# Mutations at the interface of a minibinder and aminoglycoside 6'-N-acetyltransferase I

An aspartate sits in a loop of aminoglycoside 6'-N-acetyltransferase I from Alphaproteobacteria, placing a negative charge beside a hydrophobic patch of leucine and phenylalanine. This surface is the target of a helical minibinder of 64 residues. All structures and outcomes described here are computed, and none has been confirmed by experiment.

Target sequence: MPILLKRLTAVDAALLANIGPDVFDEPVQPDRLARYLAAPGHLMVLAFDGDLVVGQCTGVVHHHPDKVSELYVDEVGTASSHLRQGIASTLLEALFAWGRELGCEEAWLGTELDNTAANGLYRKFNGAEDTMKYYEFDLR

Starting binder: SIDLEALNENELFAVYVAASTLLRILREMEASGEYSEETVEQARESRKITEAFVEEAEAVIQSR

Each mutant is made from the best design so far, called the parent sequence, and compared with it. Residues belong to the binder unless assigned to the target.

## Leucine in place of Tyr16

The first mutant has leucine in place of Tyr16, which lies on helix 1 against target Met1, Leu4 and Gly50. It seems from the prediction that this mutant binds far less strongly than the parent sequence. It cannot be placed reliably on the target, perhaps because leucine cannot span the surface that the aromatic ring covers.

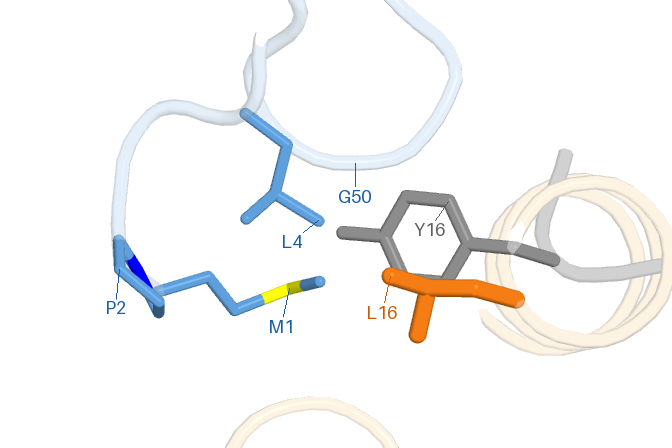
Leucine (orange) in place of Tyr16 (gray), with target Met1, Pro2, Leu4 and Gly50 in blue. In every panel, a dashed line is a polar contact in that particular model; the text follows the consensus of the predictions, so the two can differ.

## Glutamine in place of Ser20

Ser20, a helical turn further along, rests on the target loop at Gly50 and Asp51. Against the parent sequence, the glutamine mutant ties on predicted affinity, and serine stays. The longer side chain also reaches target Met1, but Tyr16 loses touch with target Met1 and Gly50, so gain and loss may cancel.

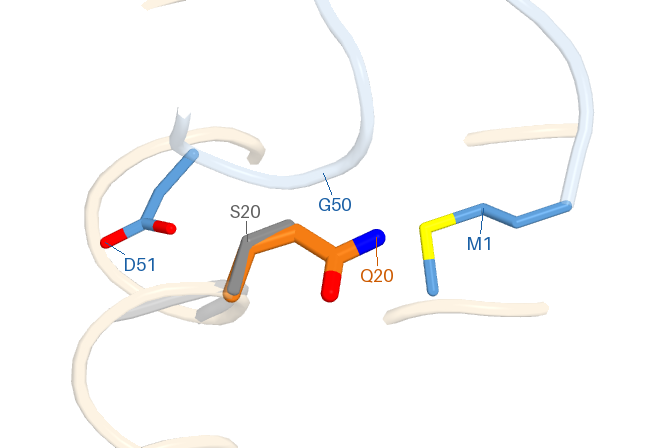
Glutamine in place of Ser20, beside target Met1, Gly50 and Asp51.

## Glycine in place of Arg24

Arg24, on helix 1, forms a salt bridge with target Asp51, the loop aspartate. Carrying glycine here, the binder is predicted to bind far worse than the parent sequence. No dependable complex emerges. Glycine removes the charge pair and also tends to loosen helices, and either effect could contribute.

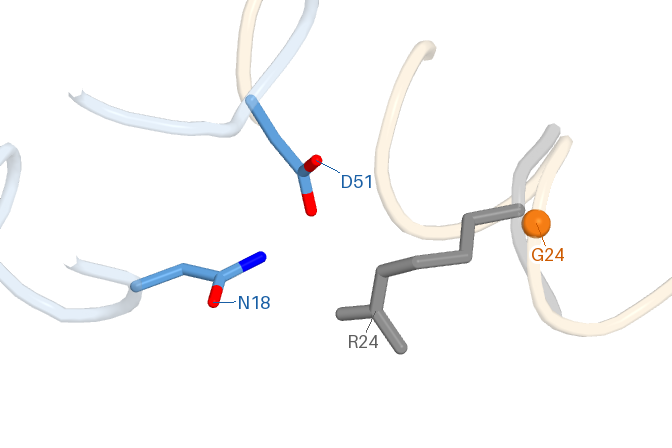
Glycine in place of Arg24, near target Asn18 and Asp51.

## Lysine in place of Val17

Val17, on helix 1, nestles against target Leu15, Phe48 and Asp51. According to the model, lysine in its place probably impairs recognition of the target severely. The binding mode becomes uncertain. Burying a charge against leucine and phenylalanine plausibly costs more than the nearby aspartate can repay.

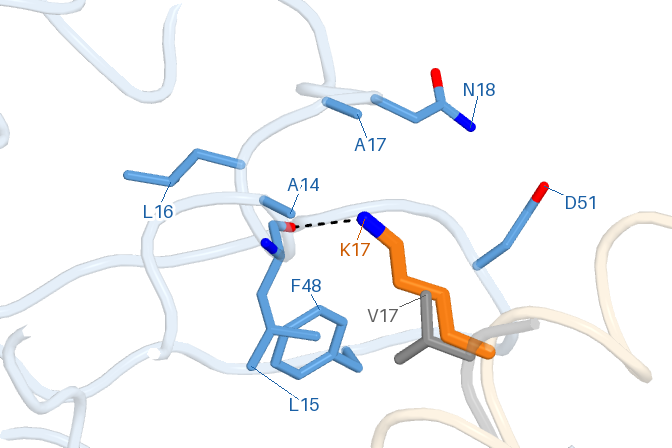
Lysine in place of Val17, among target residues including Leu15, Phe48 and Asp51.

## Arginine in place of Thr21

Thr21, on helix 1, touches target Asp51 and forms a hydrogen bond with it. In this binder, arginine at that position boosts predicted binding. It keeps the packing and exchanges the hydrogen bond for a salt bridge, which suggests that the aspartate welcomes another positive partner alongside Arg24. Arg21 enters the parent sequence.

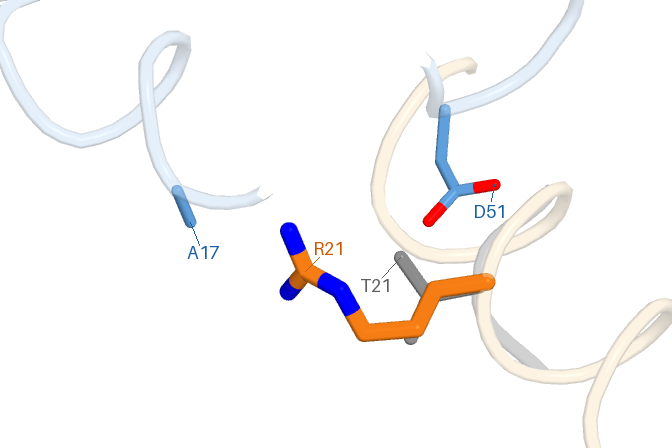
Arginine in place of Thr21, with target Ala17 and Asp51.

## Aspartate in place of Tyr16 and asparagine in place of Val17

Tyr16 covers target Met1, Leu4 and Gly50, while Val17 meets target Leu15, Phe48 and Asp51. With aspartate and asparagine in their respective places, the computed verdict is a probable impairment, and a large one. The mutant finds no convincing position, presumably because short polar side chains suit this hydrophobic surface poorly. Their separate effects are unresolved.

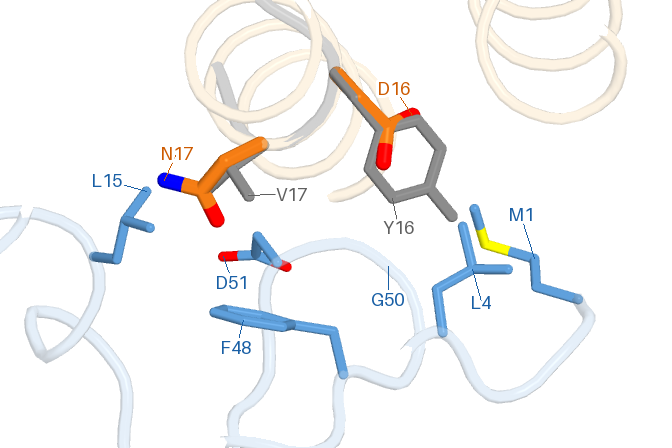
Aspartate in place of Tyr16 and asparagine in place of Val17, laid onto the earlier design's pose near target Leu4, Leu15 and Phe48.

## Arginine in place of Glu58

Glu58, on helix 2, leans on target Pro2. The arginine mutant seems, as modelled, to bind about as strongly as the parent sequence, and is set aside. Arginine extends to target Leu4, while Tyr16 parts from target Met1. Tolerance of the reversal implies that charge matters little here.

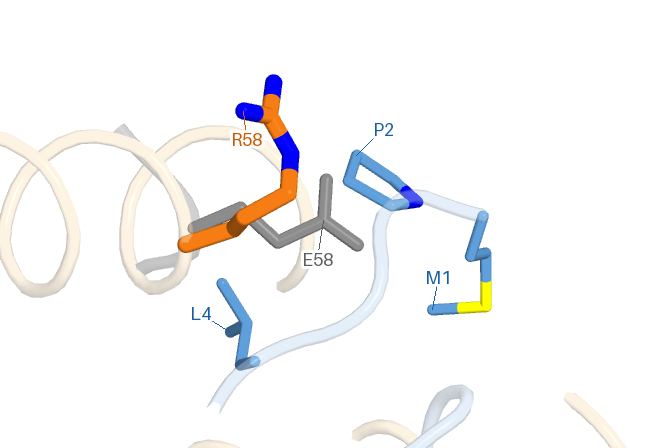
Arginine in place of Glu58, beside target Met1, Pro2 and Leu4.

## Glutamate in place of Arg21

Glutamate in place of Arg21 reverses a charge that pairs with target Asp51. Against the parent sequence, this mutant loses heavily on predicted affinity. Its placement is too uncertain to yield contacts, but repulsion between neighbouring carboxylates is a likely cause.

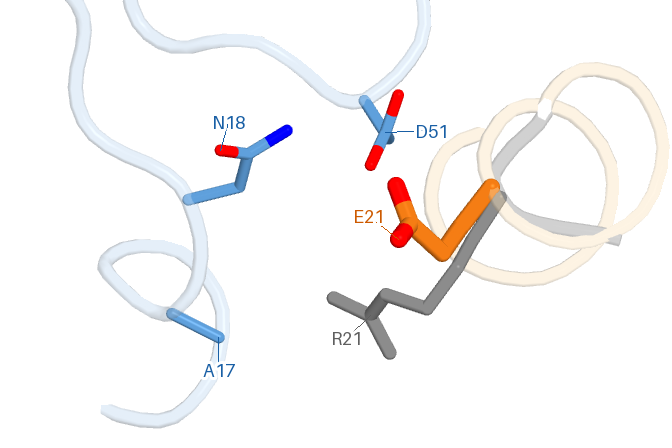
Glutamate in place of Arg21, laid onto the earlier design's pose near target Ala17, Asn18 and Asp51.

## Tyrosine in place of Val54

Val54, on helix 2, only grazes target Met1. With tyrosine there, the binder is expected to bind far worse than the parent sequence. The ring settles on target Met1, Tyr16 loses that contact, and Ser20 gains a hydrogen bond to the backbone of target Asp51. These changes do not explain so large a loss.

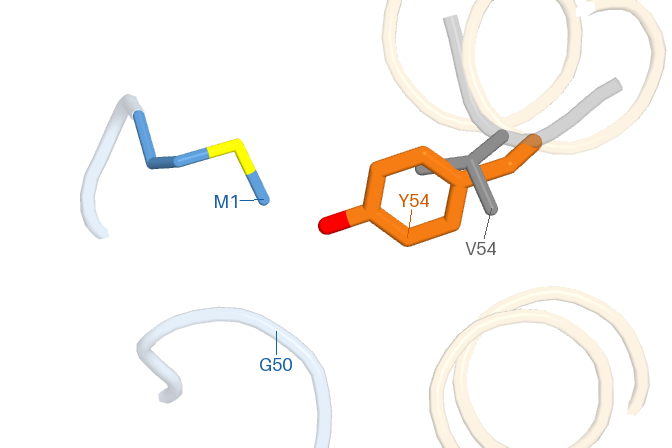
Tyrosine in place of Val54, with target Met1 and Gly50.

## Tyrosine in place of Glu58

Tyrosine in place of Glu58 puts a ring where glutamate meets target Pro2. In the model, this probably leaves recognition of the target unchanged, so glutamate stays. Tyrosine covers target Met1, Pro2 and Leu4 and hydrogen-bonds to that proline's backbone, while Val54 closes on target Met1. Losses elsewhere may offset these gains, as Glu9, Tyr16 and Gln62 release target Lys6, Met1 and Pro2, respectively.

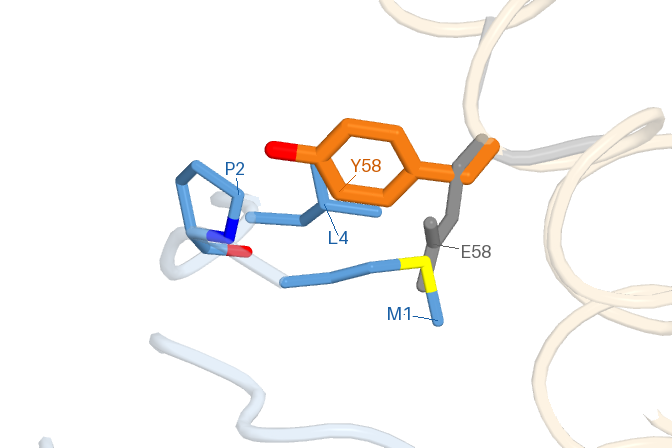
Tyrosine in place of Glu58, beside target Met1, Pro2 and Leu4.

## Aspartate in place of Glu9 and glutamate in place of Asn10

Early in helix 1, Glu9 lies against target Lys6 and Asn10 hydrogen-bonds to it. Aspartate at 9 together with glutamate at 10 does not appreciably alter predicted binding, and neither is kept. Asp9 scarcely reaches the lysine, while Glu10 touches target Val11 and approaches the like charge of target Asp12. This edge of the interface appears to tolerate some rearrangement.

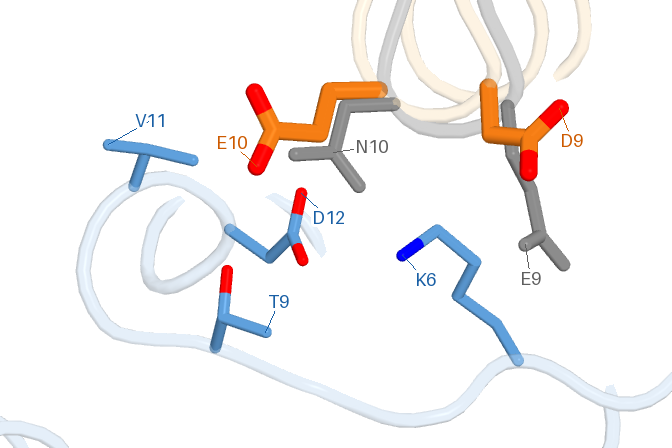
Aspartate in place of Glu9 and glutamate in place of Asn10, near target Lys6, Val11 and Asp12.

## Arginine in place of Glu58 and tyrosine in place of Ile61

On helix 2, Glu58 contacts target Pro2 and Ile61 contacts target Leu4. For arginine and tyrosine in their respective places, the prediction is a probable improvement, and both join the parent sequence.

Arg58 spans target Pro2 and Leu4, and Tyr61 hydrogen-bonds to the strand backbone at target Leu5. Phe13 shifts from target Leu5 to Leu15, while Glu9 and Gln62 let go of target Lys6 and Pro2, respectively. Since Arg58 alone makes little difference, the gain probably comes from tyrosine reaching the strand, possibly with help from the arginine.

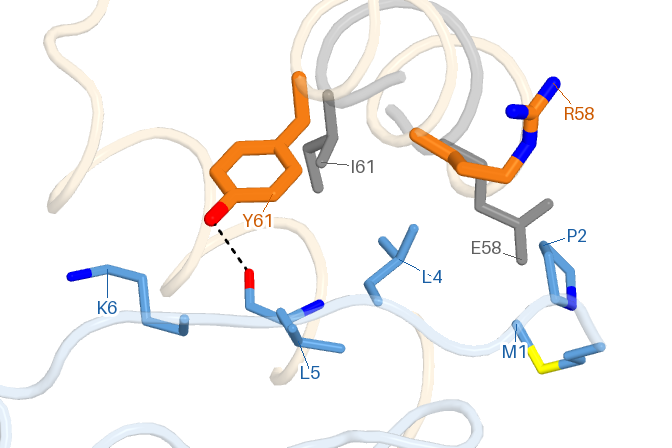
Arginine in place of Glu58 and tyrosine in place of Ile61, along target Pro2, Leu4, Leu5 and Lys6.

## Histidine in place of Asn10 and tryptophan in place of Tyr16

Asn10 hydrogen-bonds to target Lys6, and Tyr16 lies across target Met1, Leu4 and Gly50. It appears from the prediction that the mutant with histidine and tryptophan binds less strongly than the parent sequence. His10 hydrogen-bonds to target Lys6 and Asp12 and touches target Val11, Trp16 adds target Phe48, and Ser20 loses target Asp51. The bulkier residues may disturb the fit, although neither can be blamed alone.

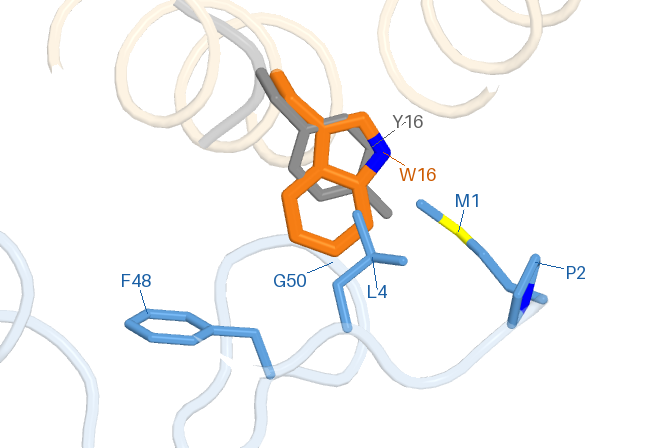
Tryptophan in place of Tyr16, with target Met1, Leu4, Phe48 and Gly50.

## Arginine in place of Tyr61

Tyr61 forms a hydrogen bond with the backbone of target Leu5. Set against the parent sequence, the arginine mutant loses by a wide margin on computed affinity. Arginine preserves that bond, Glu9 regains target Lys6, and Gln62 leaves target Leu4. The hydrogen bond alone thus seems insufficient: the ring may matter, or a positive charge may be unwelcome near target Lys6.

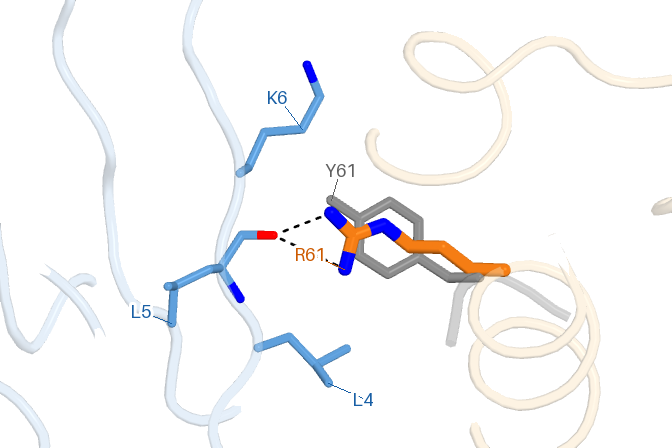
Arginine in place of Tyr61, beside target Leu4, Leu5 and Lys6.

## Serine in place of Asn10

Serine in place of Asn10 shortens a side chain that hydrogen-bonds to target Lys6. Carrying this mutation, the binder is predicted to bind better than the parent sequence. The hydrogen bond moves to target Asp12, whose carboxylate plausibly suits a small, neutral hydroxyl donor. Ser10 is carried forward.

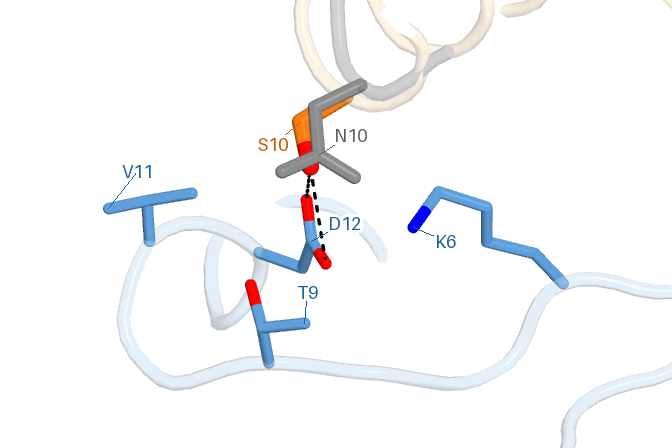
Serine in place of Asn10, near target Lys6, Thr9, Val11 and Asp12.

## Aspartate in place of Ser10 and leucine in place of Gln62

Ser10 hydrogen-bonds to target Asp12, while Gln62, near the end of helix 2, touches target Leu4. As modelled, aspartate and leucine at these positions probably impair recognition. Asp10 forms a salt bridge with target Lys6 but lies near target Asp12, and Leu62 stays on target Leu4. Tyr61 shifts its packing from target Lys6 to Leu4, and Tyr16 loses target Met1. Trading a hydrogen bond for repulsion may contribute, though the two mutations are not separated.

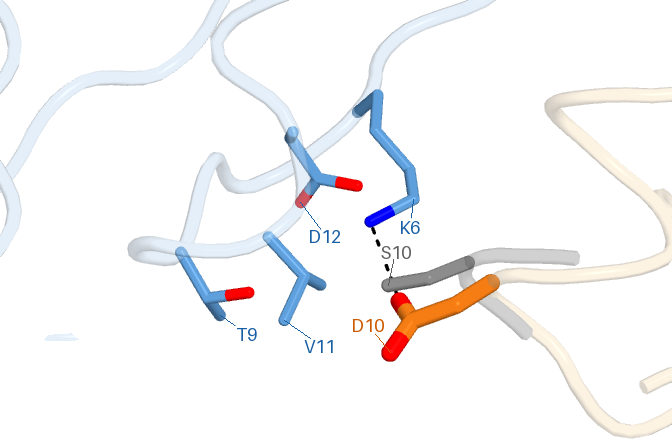
Aspartate in place of Ser10, with target Lys6, Val11 and Asp12.

## Methionine in place of Arg21

In the current parent sequence, Arg21 rests against target Asp51, although the salt bridge is no longer seen. In this binder, methionine at that position sharply reduces predicted binding. It touches the same aspartate, so packing does not explain the loss. The results with threonine and glutamate also point to positive charge as the useful property, since attraction can persist beyond salt-bridge distance.

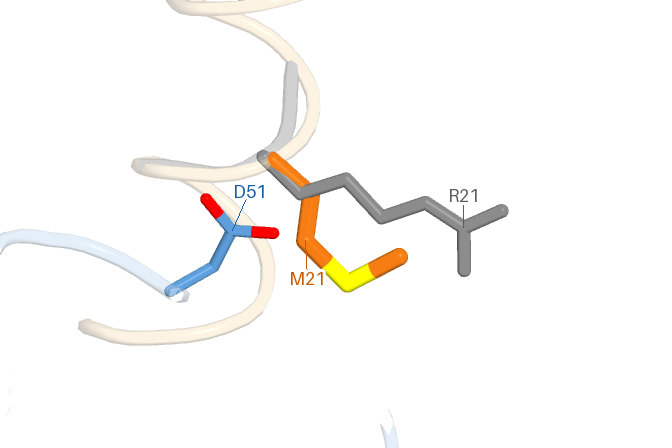
Methionine in place of Arg21, beside target Asp51.

## Tryptophan in place of Tyr16 and isoleucine in place of Gln62

Tyr16 and Gln62 both contact target Leu4, and the tyrosine also meets target Met1 and Gly50. Tryptophan and isoleucine in their places amount to a probable impairment of modelled binding. Trp16 exchanges target Met1 for Phe48, Ile62 only brushes target Leu4, and Phe13 regains target Leu5. Ser20 loses target Asp51, as in the other tryptophan mutant, hinting that the larger ring displaces its neighbours, though tryptophan is never tested alone.

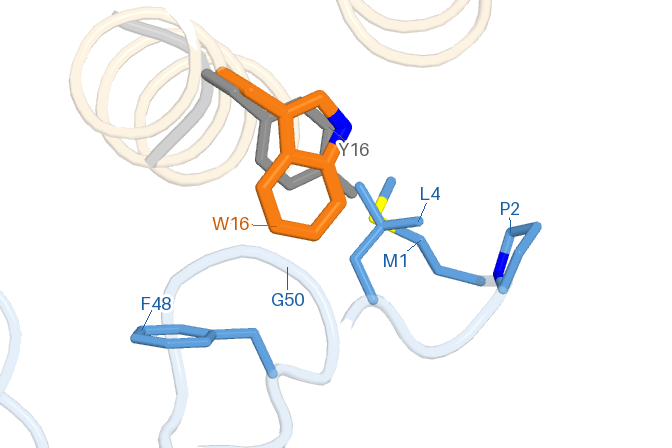
Tryptophan in place of Tyr16, among target Met1, Pro2, Leu4, Phe48 and Gly50.

## Lysine in place of Val17 and tryptophan in place of Arg58

Val17 sits against target Leu15, Phe48 and Asp51, and Arg58 against target Pro2 and Leu4. The mutant with lysine and tryptophan seems, by prediction, to bind far less strongly than the parent sequence.

Lys17 retains only target Asp51, whereas Trp58 keeps the arginine's contacts and hydrogen-bonds to the backbone of target Ile3. Glu9 gains a salt bridge with target Lys6, and Tyr16 gains hydrogen bonds to the target backbone, but Ser10, Tyr16 and Ser20 lose target Asp12, Met1 and Gly50, respectively. Lysine is the likelier cause, since it abandons the hydrophobic patch and is very damaging by itself in the starting binder.

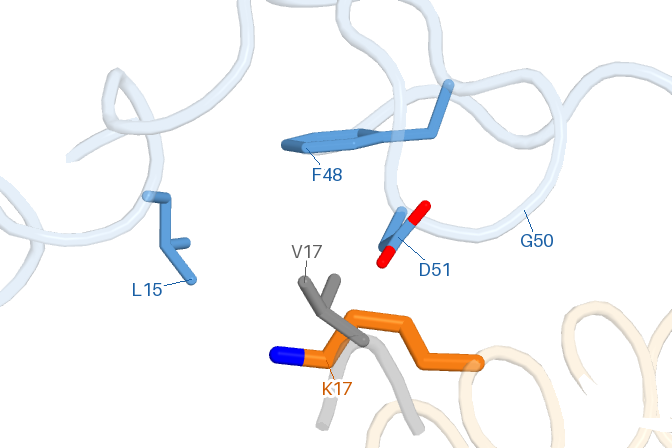
Lysine in place of Val17, with target Leu15, Phe48, Gly50 and Asp51.

## The resulting design and the preferences of the target

The best design has serine in place of Asn10, arginine in place of both Thr21 and Glu58, and tyrosine in place of Ile61. It is predicted to bind far better than the starting binder, and its interface is modelled with confidence.

Final sequence: SIDLEALNESELFAVYVAASRLLRILREMEASGEYSEETVEQARESRKITEAFVEEARAVYQSR

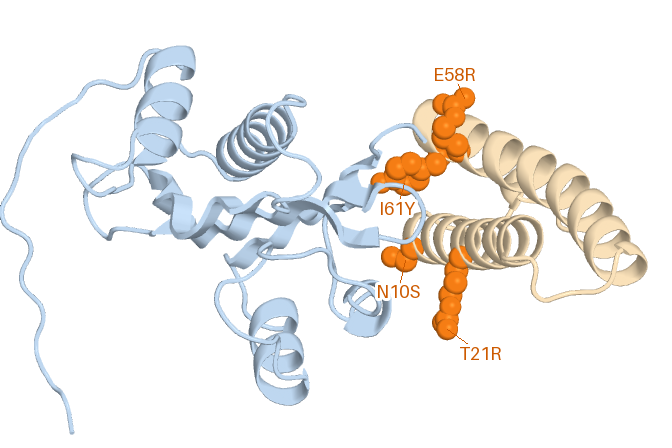
The whole final complex, with the target in pale blue, the binder in pale orange and the side chains that differ from the start as orange spheres.

The predictions favor a hydrophobic centre on helix 1, where Phe13, Tyr16 and Val17 together cover target Leu4, Leu15 and Phe48. Tyrosine is the preferred residue among those tried at 16, and compact, nonpolar valine at 17, while the role of Phe13 is inferred from contacts alone. Beside this centre, they favor arginines at 21 and 24 facing target Asp51. At the margins, they favor a small hydroxyl at 10 for target Asp12 and tyrosine at 61 against the target strand. Positions 20 and 58 appear more permissive.

The same predictions argue against charge at 17, leucine at 16, loss of either arginine facing the aspartate, arginine at 61 and tyrosine at 54. Extra contacts often bring no predicted benefit, and the favored design is one that keeps its hydrophobic centre intact while complementing the polar groups around it.